# A nanobody against a global nitrogen transcriptional regulator

A glutamate stands out at this site, a charged side chain next to a run of isoleucines and valines on the target's β-strands. The target is the global nitrogen transcriptional regulator from Compsopogonales, possibly a single domain of it, and the binder is a nanobody. Nothing here has been made or tested: all structures and binding effects are predictions.

Target sequence: MYYNHFSLPVDWSVLVHDLNCMSETIVINKGDIILLNNSSLVYINLQGIVAISKRYLSNKFITLYLLTSANCIFFIDNKVNYYLEGKALTSSKLLVVTFKDFINLRTHYQNILGFELNSLMVKLNYIELFANMLYHKNIRNRLINFFLIMCKNFGLIYSSGIMIDFSISHLDIATIIGASRIMVTRILNELKKNL

Starting nanobody: QVQLVESGGGLVQAGGSLRLSCAASERIDSLSVMGWFRQAPGKEREFVAAITSGSDKTDYADSVKGRFTISRDNNKNTISLQMNSLKPEDTAVYYCAANLVLFGSYGPDKFRHWGQGTQVTVSS

Structure prediction before any mutation:
Amino acid sequence: MYYNHFSLPVDWSVLVHDLNCMSETIVINKGDIILLNNSSLVYINLQGIVAISKRYLSNKFITLYLLTSANCIFFIDNKVNYYLEGKALTSSKLLVVTFKDFINLRTHYQNILGFELNSLMVKLNYIELFANMLYHKNIRNRLINFFLIMCKNFGLIYSSGIMIDFSISHLDIATIIGASRIMVTRILNELKKNL
Amino acid sequence: QVQLVESGGGLVQAGGSLRLSCAASERIDSLSVMGWFRQAPGKEREFVAAITSGSDKTDYADSVKGRFTISRDNNKNTISLQMNSLKPEDTAVYYCAANLVLFGSYGPDKFRHWGQGTQVTVSS
Repeated sequence: MYYNHFSLPVDWSVLVHDLNCMSETIVINKGDIILLNNSSLVYINLQGIVAISKRYLSNKFITLYLLTSANCIFFIDNKVNYYLEGKALTSSKLLVVTFKDFINLRTHYQNILGFELNSLMVKLNYIELFANMLYHKNIRNRLINFFLIMCKNFGLIYSSGIMIDFSISHLDIATIIGASRIMVTRILNELKKNL
Repeated sequence: QVQLVESGGGLVQAGGSLRLSCAASERIDSLSVMGWFRQAPGKEREFVAAITSGSDKTDYADSVKGRFTISRDNNKNTISLQMNSLKPEDTAVYYCAANLVLFGSYGPDKFRHWGQGTQVTVSS
């Protein structure tokens, strides 16, 4: 059996129907936030890009990775000090299934384990990339590194260069790189002037 | 797929109390959020109160804070809304609502599952 590295291996709508799973398909608009603090659920991203962040009760905040299409997230409830939240960077569609029903899906469809492992690998790669980005003390260097990550993962090659086919707000960029929106806007304007 | 049934509405004099109850067809620990909305004649549905699964965090509309209390009973698979110090302005149809996913806000568009509603009338 072969796994596609970033592809969805199954038709989820057929599988959840066949096993009568308790599930919902939700659409989250760009900028919408979902709170990922229910360990009884599994979130499967069918379409779009969702930034997954850890928010502490102290209101400290760190973006860990991007949940992309054909990937899922489990939340293991460690509810005392923090919770996870997802912010849609693009219009996104999620399939939400109870954890108990997801385990049942796994026992009936073994290629789902490959999907889970691939989702974990993608998550670890993003966490590593974002850790490397945040190691830079200079906010300008963090911003440049962020764009390199985005171009590598979402860039489309054109004769004029590489283009990312969705827009991301200055506030979302600032949140991801741990900077103020005003500083991000200033640096972006400086970069535009040098072109 | 999730059925919600409200009970406990009725007629009460201003300053009185009522307790609403909502029973769910699925285990409420699987629903990330449950809550209450209300709709007065000619007005849009408005948020009243919510309770989250796991943490039992509660949130209230400013107009009902200190007077209304939402609670959960996992054994009976219900949520309740204790309404004290009722005012004529509280007159509305009260709806139980739930969602599998918790959003960062409590608009009616953030809830997939709804009860049929129960009338609460507060006479002056």

Residues are numbered sequentially along each chain, not by an antibody scheme. The target's glutamate is Glu24. In the starting model, the nanobody's CDR3 loop reaches it and lies along the neighbouring strands, while CDR1 meets the target's loop residues Met22 and Asn38. Each variant is built on the best design so far, initially the starting nanobody.

## CDR1 and the target's Asn38 loop

The D29S/S32N variant's predicted binding falls far below that of the starting design. Binder Asp29 only grazes target Asn38 and Ser40, whereas binder Ser32 hydrogen-bonds to Asn38. The variant has no reliable pose, so its new contacts are unknown, but the longer asparagine may not fit where the serine hydroxyl does.

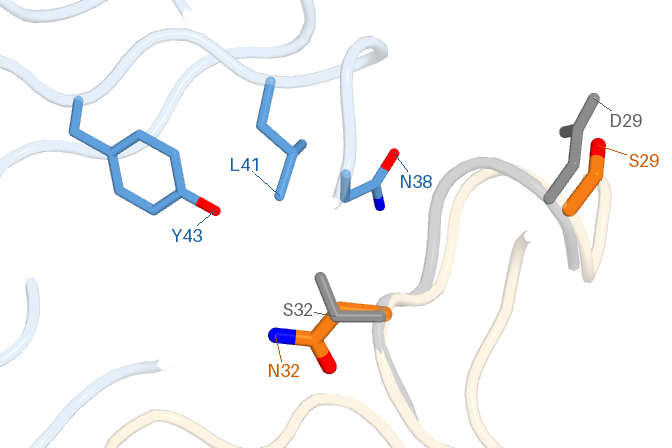
D29S/S32N laid onto the earlier pose near target Asn38, Leu41 and Tyr43, with old side chains gray, new ones orange and target residues blue. In every panel, a dashed line is a polar contact in that particular model; only those that persist from model to model count as bonds in the text.

According to the prediction, R27E/S32N makes the binder much worse at holding the target. Binder Arg27 has no steady contact to lose, and the variant again cannot be placed with confidence. The shared S32N is the natural suspect, although it is never tried alone.

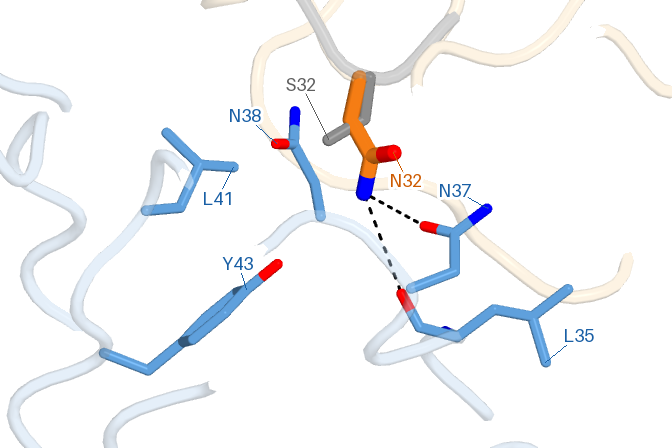
S32N beside target Leu35, Asn37 and Asn38.

L31E/H113N is expected to be a far poorer binder than the best design so far. Binder Leu31 brushes target Met22 and Asn38, and binder His113 brushes target Glu24. Such light contacts do not explain the result, and no dependable pose shows what replaces them.

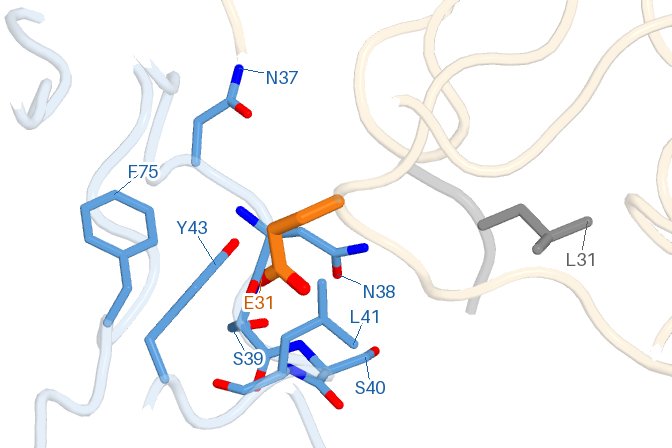
L31E laid onto the earlier pose near target Asn38, Ser40 and Leu41.

The modelled binding of S32D/L100T underperforms the best design so far. The variant, whose position is uncertain, replaces both the serine bonded to target Asn38 and binder Leu100, which rests against target Ser23, Glu24, Leu41 and Val96. Threonine may be too short to cover that surface, and aspartate may suit position 32 poorly.

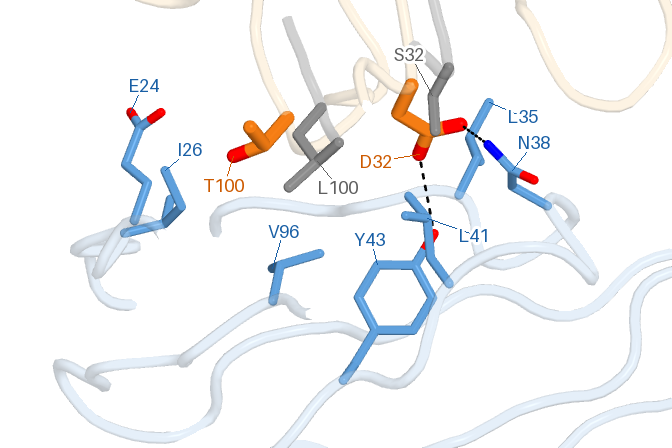
S32D/L100T with target Glu24, Asn38, Leu41 and Val96.

## CDR3 across Glu24 and the hydrophobic strands

L100K/R112L is predicted to leave the binder about as good at holding the target as before. Binder Lys100 still lies against target Glu24 and Val96, but loses Ser23 and Leu41. Binder Arg112 had touched Glu24 and hydrogen-bonded to the target's Thr25 backbone; leucine instead meets target Ile26.

Elsewhere, binder Asp29 gains a backbone hydrogen bond to target Asn38, binder Phe103 reaches target Asp32, and binder Val101 leaves target Val96. Gains and losses appear to cancel, and the changes are not kept.

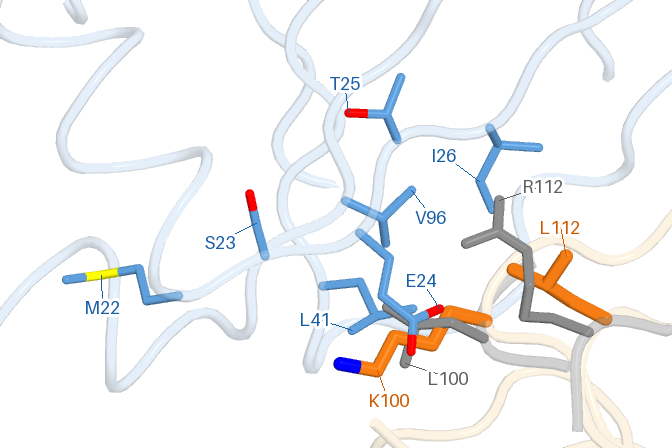
L100K/R112L with target Glu24, Thr25, Ile26 and Val96.

N99Y/V101W is computed to be a much weaker binder than the best design so far. Binder Asn99 hardly reaches target Glu24, but binder Val101 nestles among target Ile26, Ile34, Tyr43 and Val96. Tryptophan may be too large for that space, though no settled pose confirms this and the tyrosine may contribute.

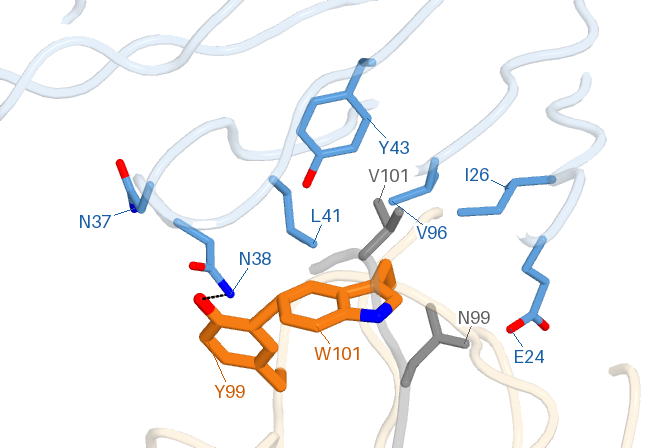
N99Y/V101W with target Glu24, Ile26, Tyr43 and Val96.

The predicted binding of L100E/L102F trails the best design so far by a wide margin, with no trustworthy pose. Glutamate at binder position 100 would bring a like charge close to target Glu24. Binder Leu102 lies against target Leu35 and shares a backbone hydrogen bond with it, a pairing that a bulky ring could disturb.

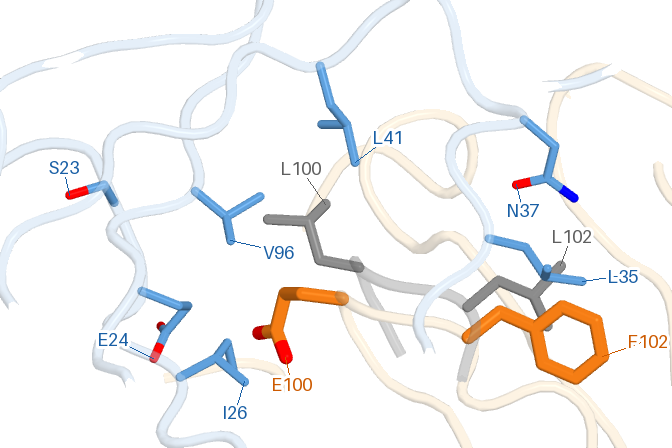
L100E/L102F with target Glu24, Leu35 and Val96.

In the model, N99S/L100G makes the binder far worse at holding the target. Glycine removes the side chain that covers target Leu41 and Val96, and probably loosens CDR3 as well. The pose is unresolved, and the serine's share of the loss is unknown.

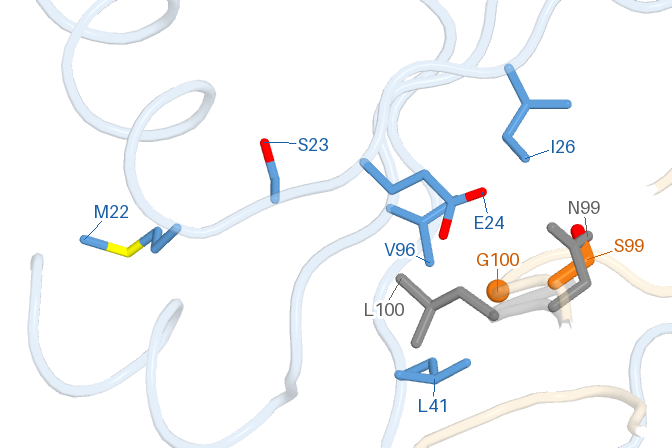
N99S/L100G with target Glu24, Leu41 and Val96.

N99H/R112G is expected to be a far weaker binder than the best design so far, and finds no convincing placement. Glycine cannot reproduce binder Arg112's contacts with target Glu24 and Thr25. Since the arginine is dispensable in L100K/R112L, the cause may instead be the absence of any side chain here, or the histidine at position 99.

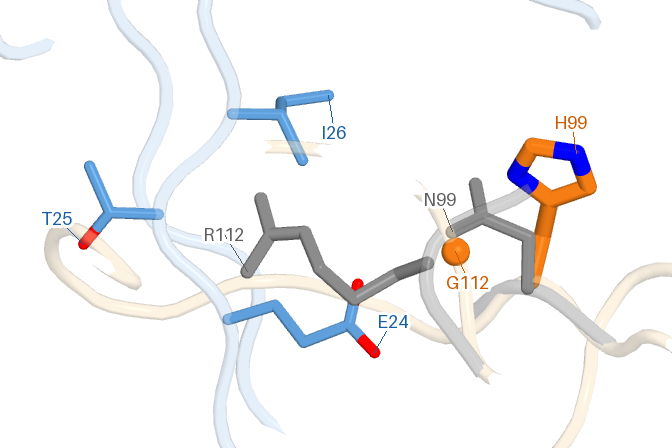
N99H/R112G laid onto the earlier pose near target Glu24, Thr25 and Ile26.

The computed binding of D29E/F103V falls short of the best design so far. Binder Phe103 sits on target Ile28 and Ile34, and valine would probably cover less of them. The longer acid at position 29 may also matter; the pose is too uncertain to tell.

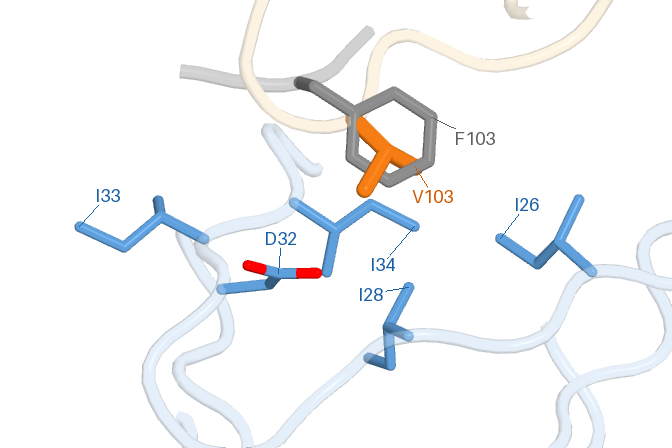
F103V near target Ile28, Asp32 and Ile34.

According to the prediction, L100F/F103Y weakens the binder's hold on the target. It puts a rigid ring in place of the leucine beside target Glu24, and adds a hydroxyl to the ring on target Ile28 and Ile34. Either could fit poorly, and no firm pose distinguishes them.

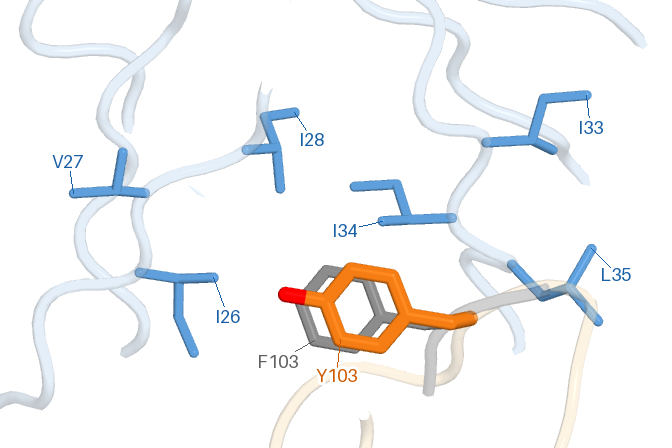
F103Y near target Ile26, Ile28 and Ile34.

N99Y/V101Q is modelled as a much poorer binder than the best design so far, again without a clear pose. Glutamine would bring a polar amide into the largely hydrophobic surroundings of binder Val101. However, N99Y also accompanies the tryptophan tried here and could account for both losses.

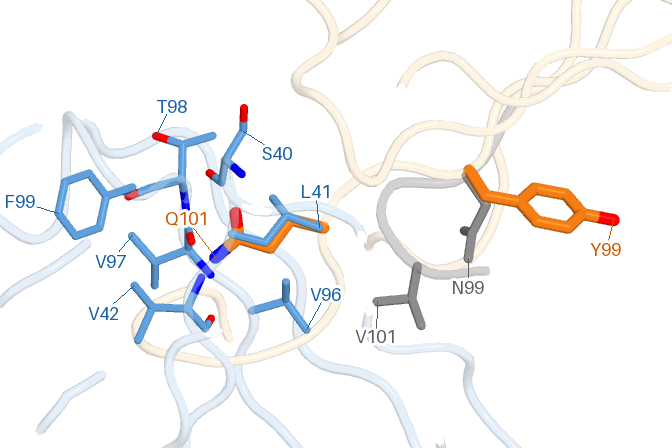
N99Y/V101Q laid onto the earlier pose near target Leu41, Val96 and Thr98.

The predicted binding of V101M/R112K is far below that of the best design so far. Binder Asn99 is untouched this time, which adds to the suspicion that position 101 prefers compact valine against target Ile26 and Ile34. Lysine may also miss arginine's bond to the target's Thr25 backbone, but neither new side chain can be located reliably.

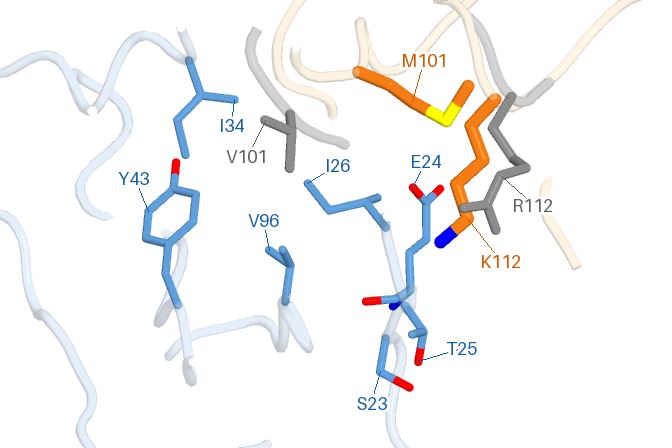
V101M/R112K with target Glu24, Thr25, Ile26 and Ile34.

## The strand edge and flanking loops

L102V/R112H is computed to make the binder worse at holding the target. Valine could in principle keep the backbone bond to target Leu35, but offers it less side chain, while histidine lacks arginine's reach toward target Thr25. With the pose in doubt, both remain possible causes.

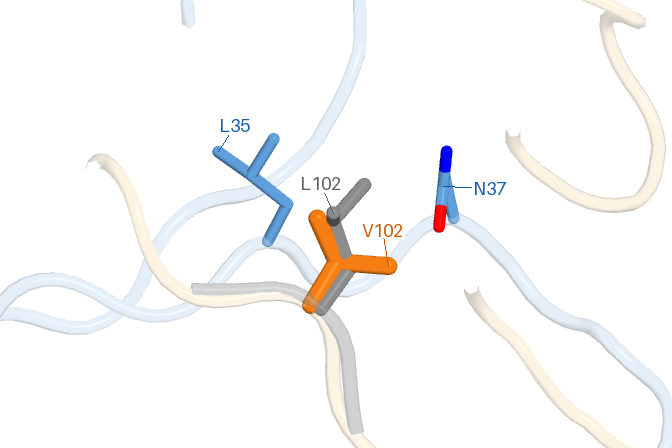
L102V beside target Leu35 and Asn37.

S32T/L102V is expected to be a far worse binder than the best design so far, and has no secure pose. Threonine keeps a hydroxyl for target Asn38, but its added methyl may crowd the contact. The larger loss than with L102V/R112H is consistent with a tight fit around binder Ser32.

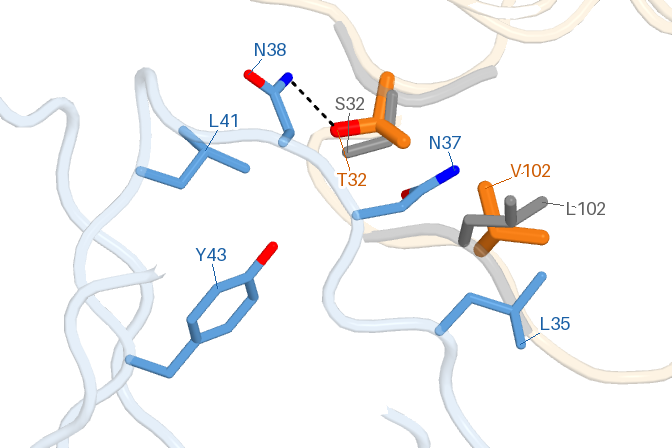
S32T/L102V with target Leu35, Asn37 and Asn38.

The S30Y/L100R variant's predicted binding far outperforms the best design so far, and both changes are carried forward. Binder Ser30 touches only target Met22, whereas tyrosine spreads across Met22, Ser40 and Thr98. Binder Arg100 gives up target Ser23 and Leu41, but keeps Glu24 and Val96 and forms a salt bridge with Glu24. Its long stem can plausibly pack like leucine while its tip pairs with the acid.

Binder Asp29 now hydrogen-bonds to target Ser40 and makes a backbone bond to Asn38. As with Lys100, binder Phe103 gains target Asp32 and binder Val101 loses target Val96. Neither change is tried alone, so the credit belongs to the pair.

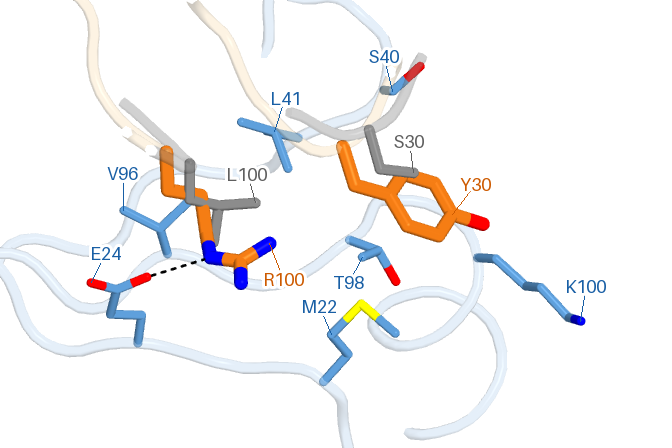
S30Y/L100R with target Met22, Glu24, Ser40, Val96 and Thr98.

According to the prediction, adding S53T/G104L makes the binder better at holding the target, and both changes are kept. In CDR2, binder Ser53 only skims target Asn38, whereas threonine settles against it. Binder Leu104 retains glycine's backbone hydrogen bond with target Ile33 and adds hydrophobic contact with that residue. Both seem to fill unused space, and their effects cannot be separated.

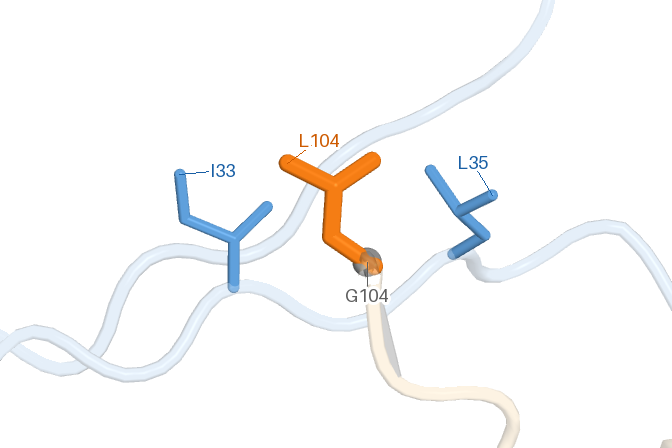
G104L beside target Ile33 and Leu35.

## The assembled interface

The best design overall is S30Y/S53T/L100R/G104L, with a confidently modelled interface and far better predicted binding than the start. In this model, binder Arg112 also forms a salt bridge with target Glu24, and binder His113 hydrogen-bonds to it.

Final nanobody: QVQLVESGGGLVQAGGSLRLSCAASERIDYLSVMGWFRQAPGKEREFVAAITTGSDKTDYADSVKGRFTISRDNNKNTISLQMNSLKPEDTAVYYCAANRVLFLSYGPDKFRHWGQGTQVTVSS

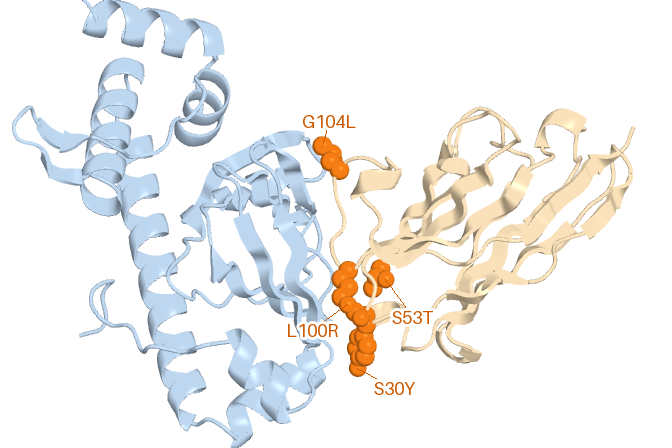
The final complex, with the target pale blue, the binder pale orange and side chains that differ from the start as orange spheres.

The predictions favor a CDR3 that pairs its backbone with target Ile33 and Leu35 and covers the nearby hydrophobic side chains. On the binder, this means compact valine at 101 against target Ile26 and Ile34, phenylalanine at 103 over Ile28 and Ile34, and leucines at 102 and 104 against Leu35 and Ile33. They also favor long, positive side chains facing the target's acids: binder Arg100 and Arg112 at Glu24, and binder Lys110 at Asp32. Against the target's loops, the favored binder residues are tyrosine at 30 over Met22, Ser40 and Thr98, with Asp29, a small Ser32 and Thr53 around Asn38.

The predictions disfavor variants with a short, acidic or aromatic residue at binder position 100, anything larger than serine at 32 or valine at 101, or the replacements tried at 99, 102 and 103. These cautions are tentative, because every change comes paired with another and none of the weaker variants has a reliable pose.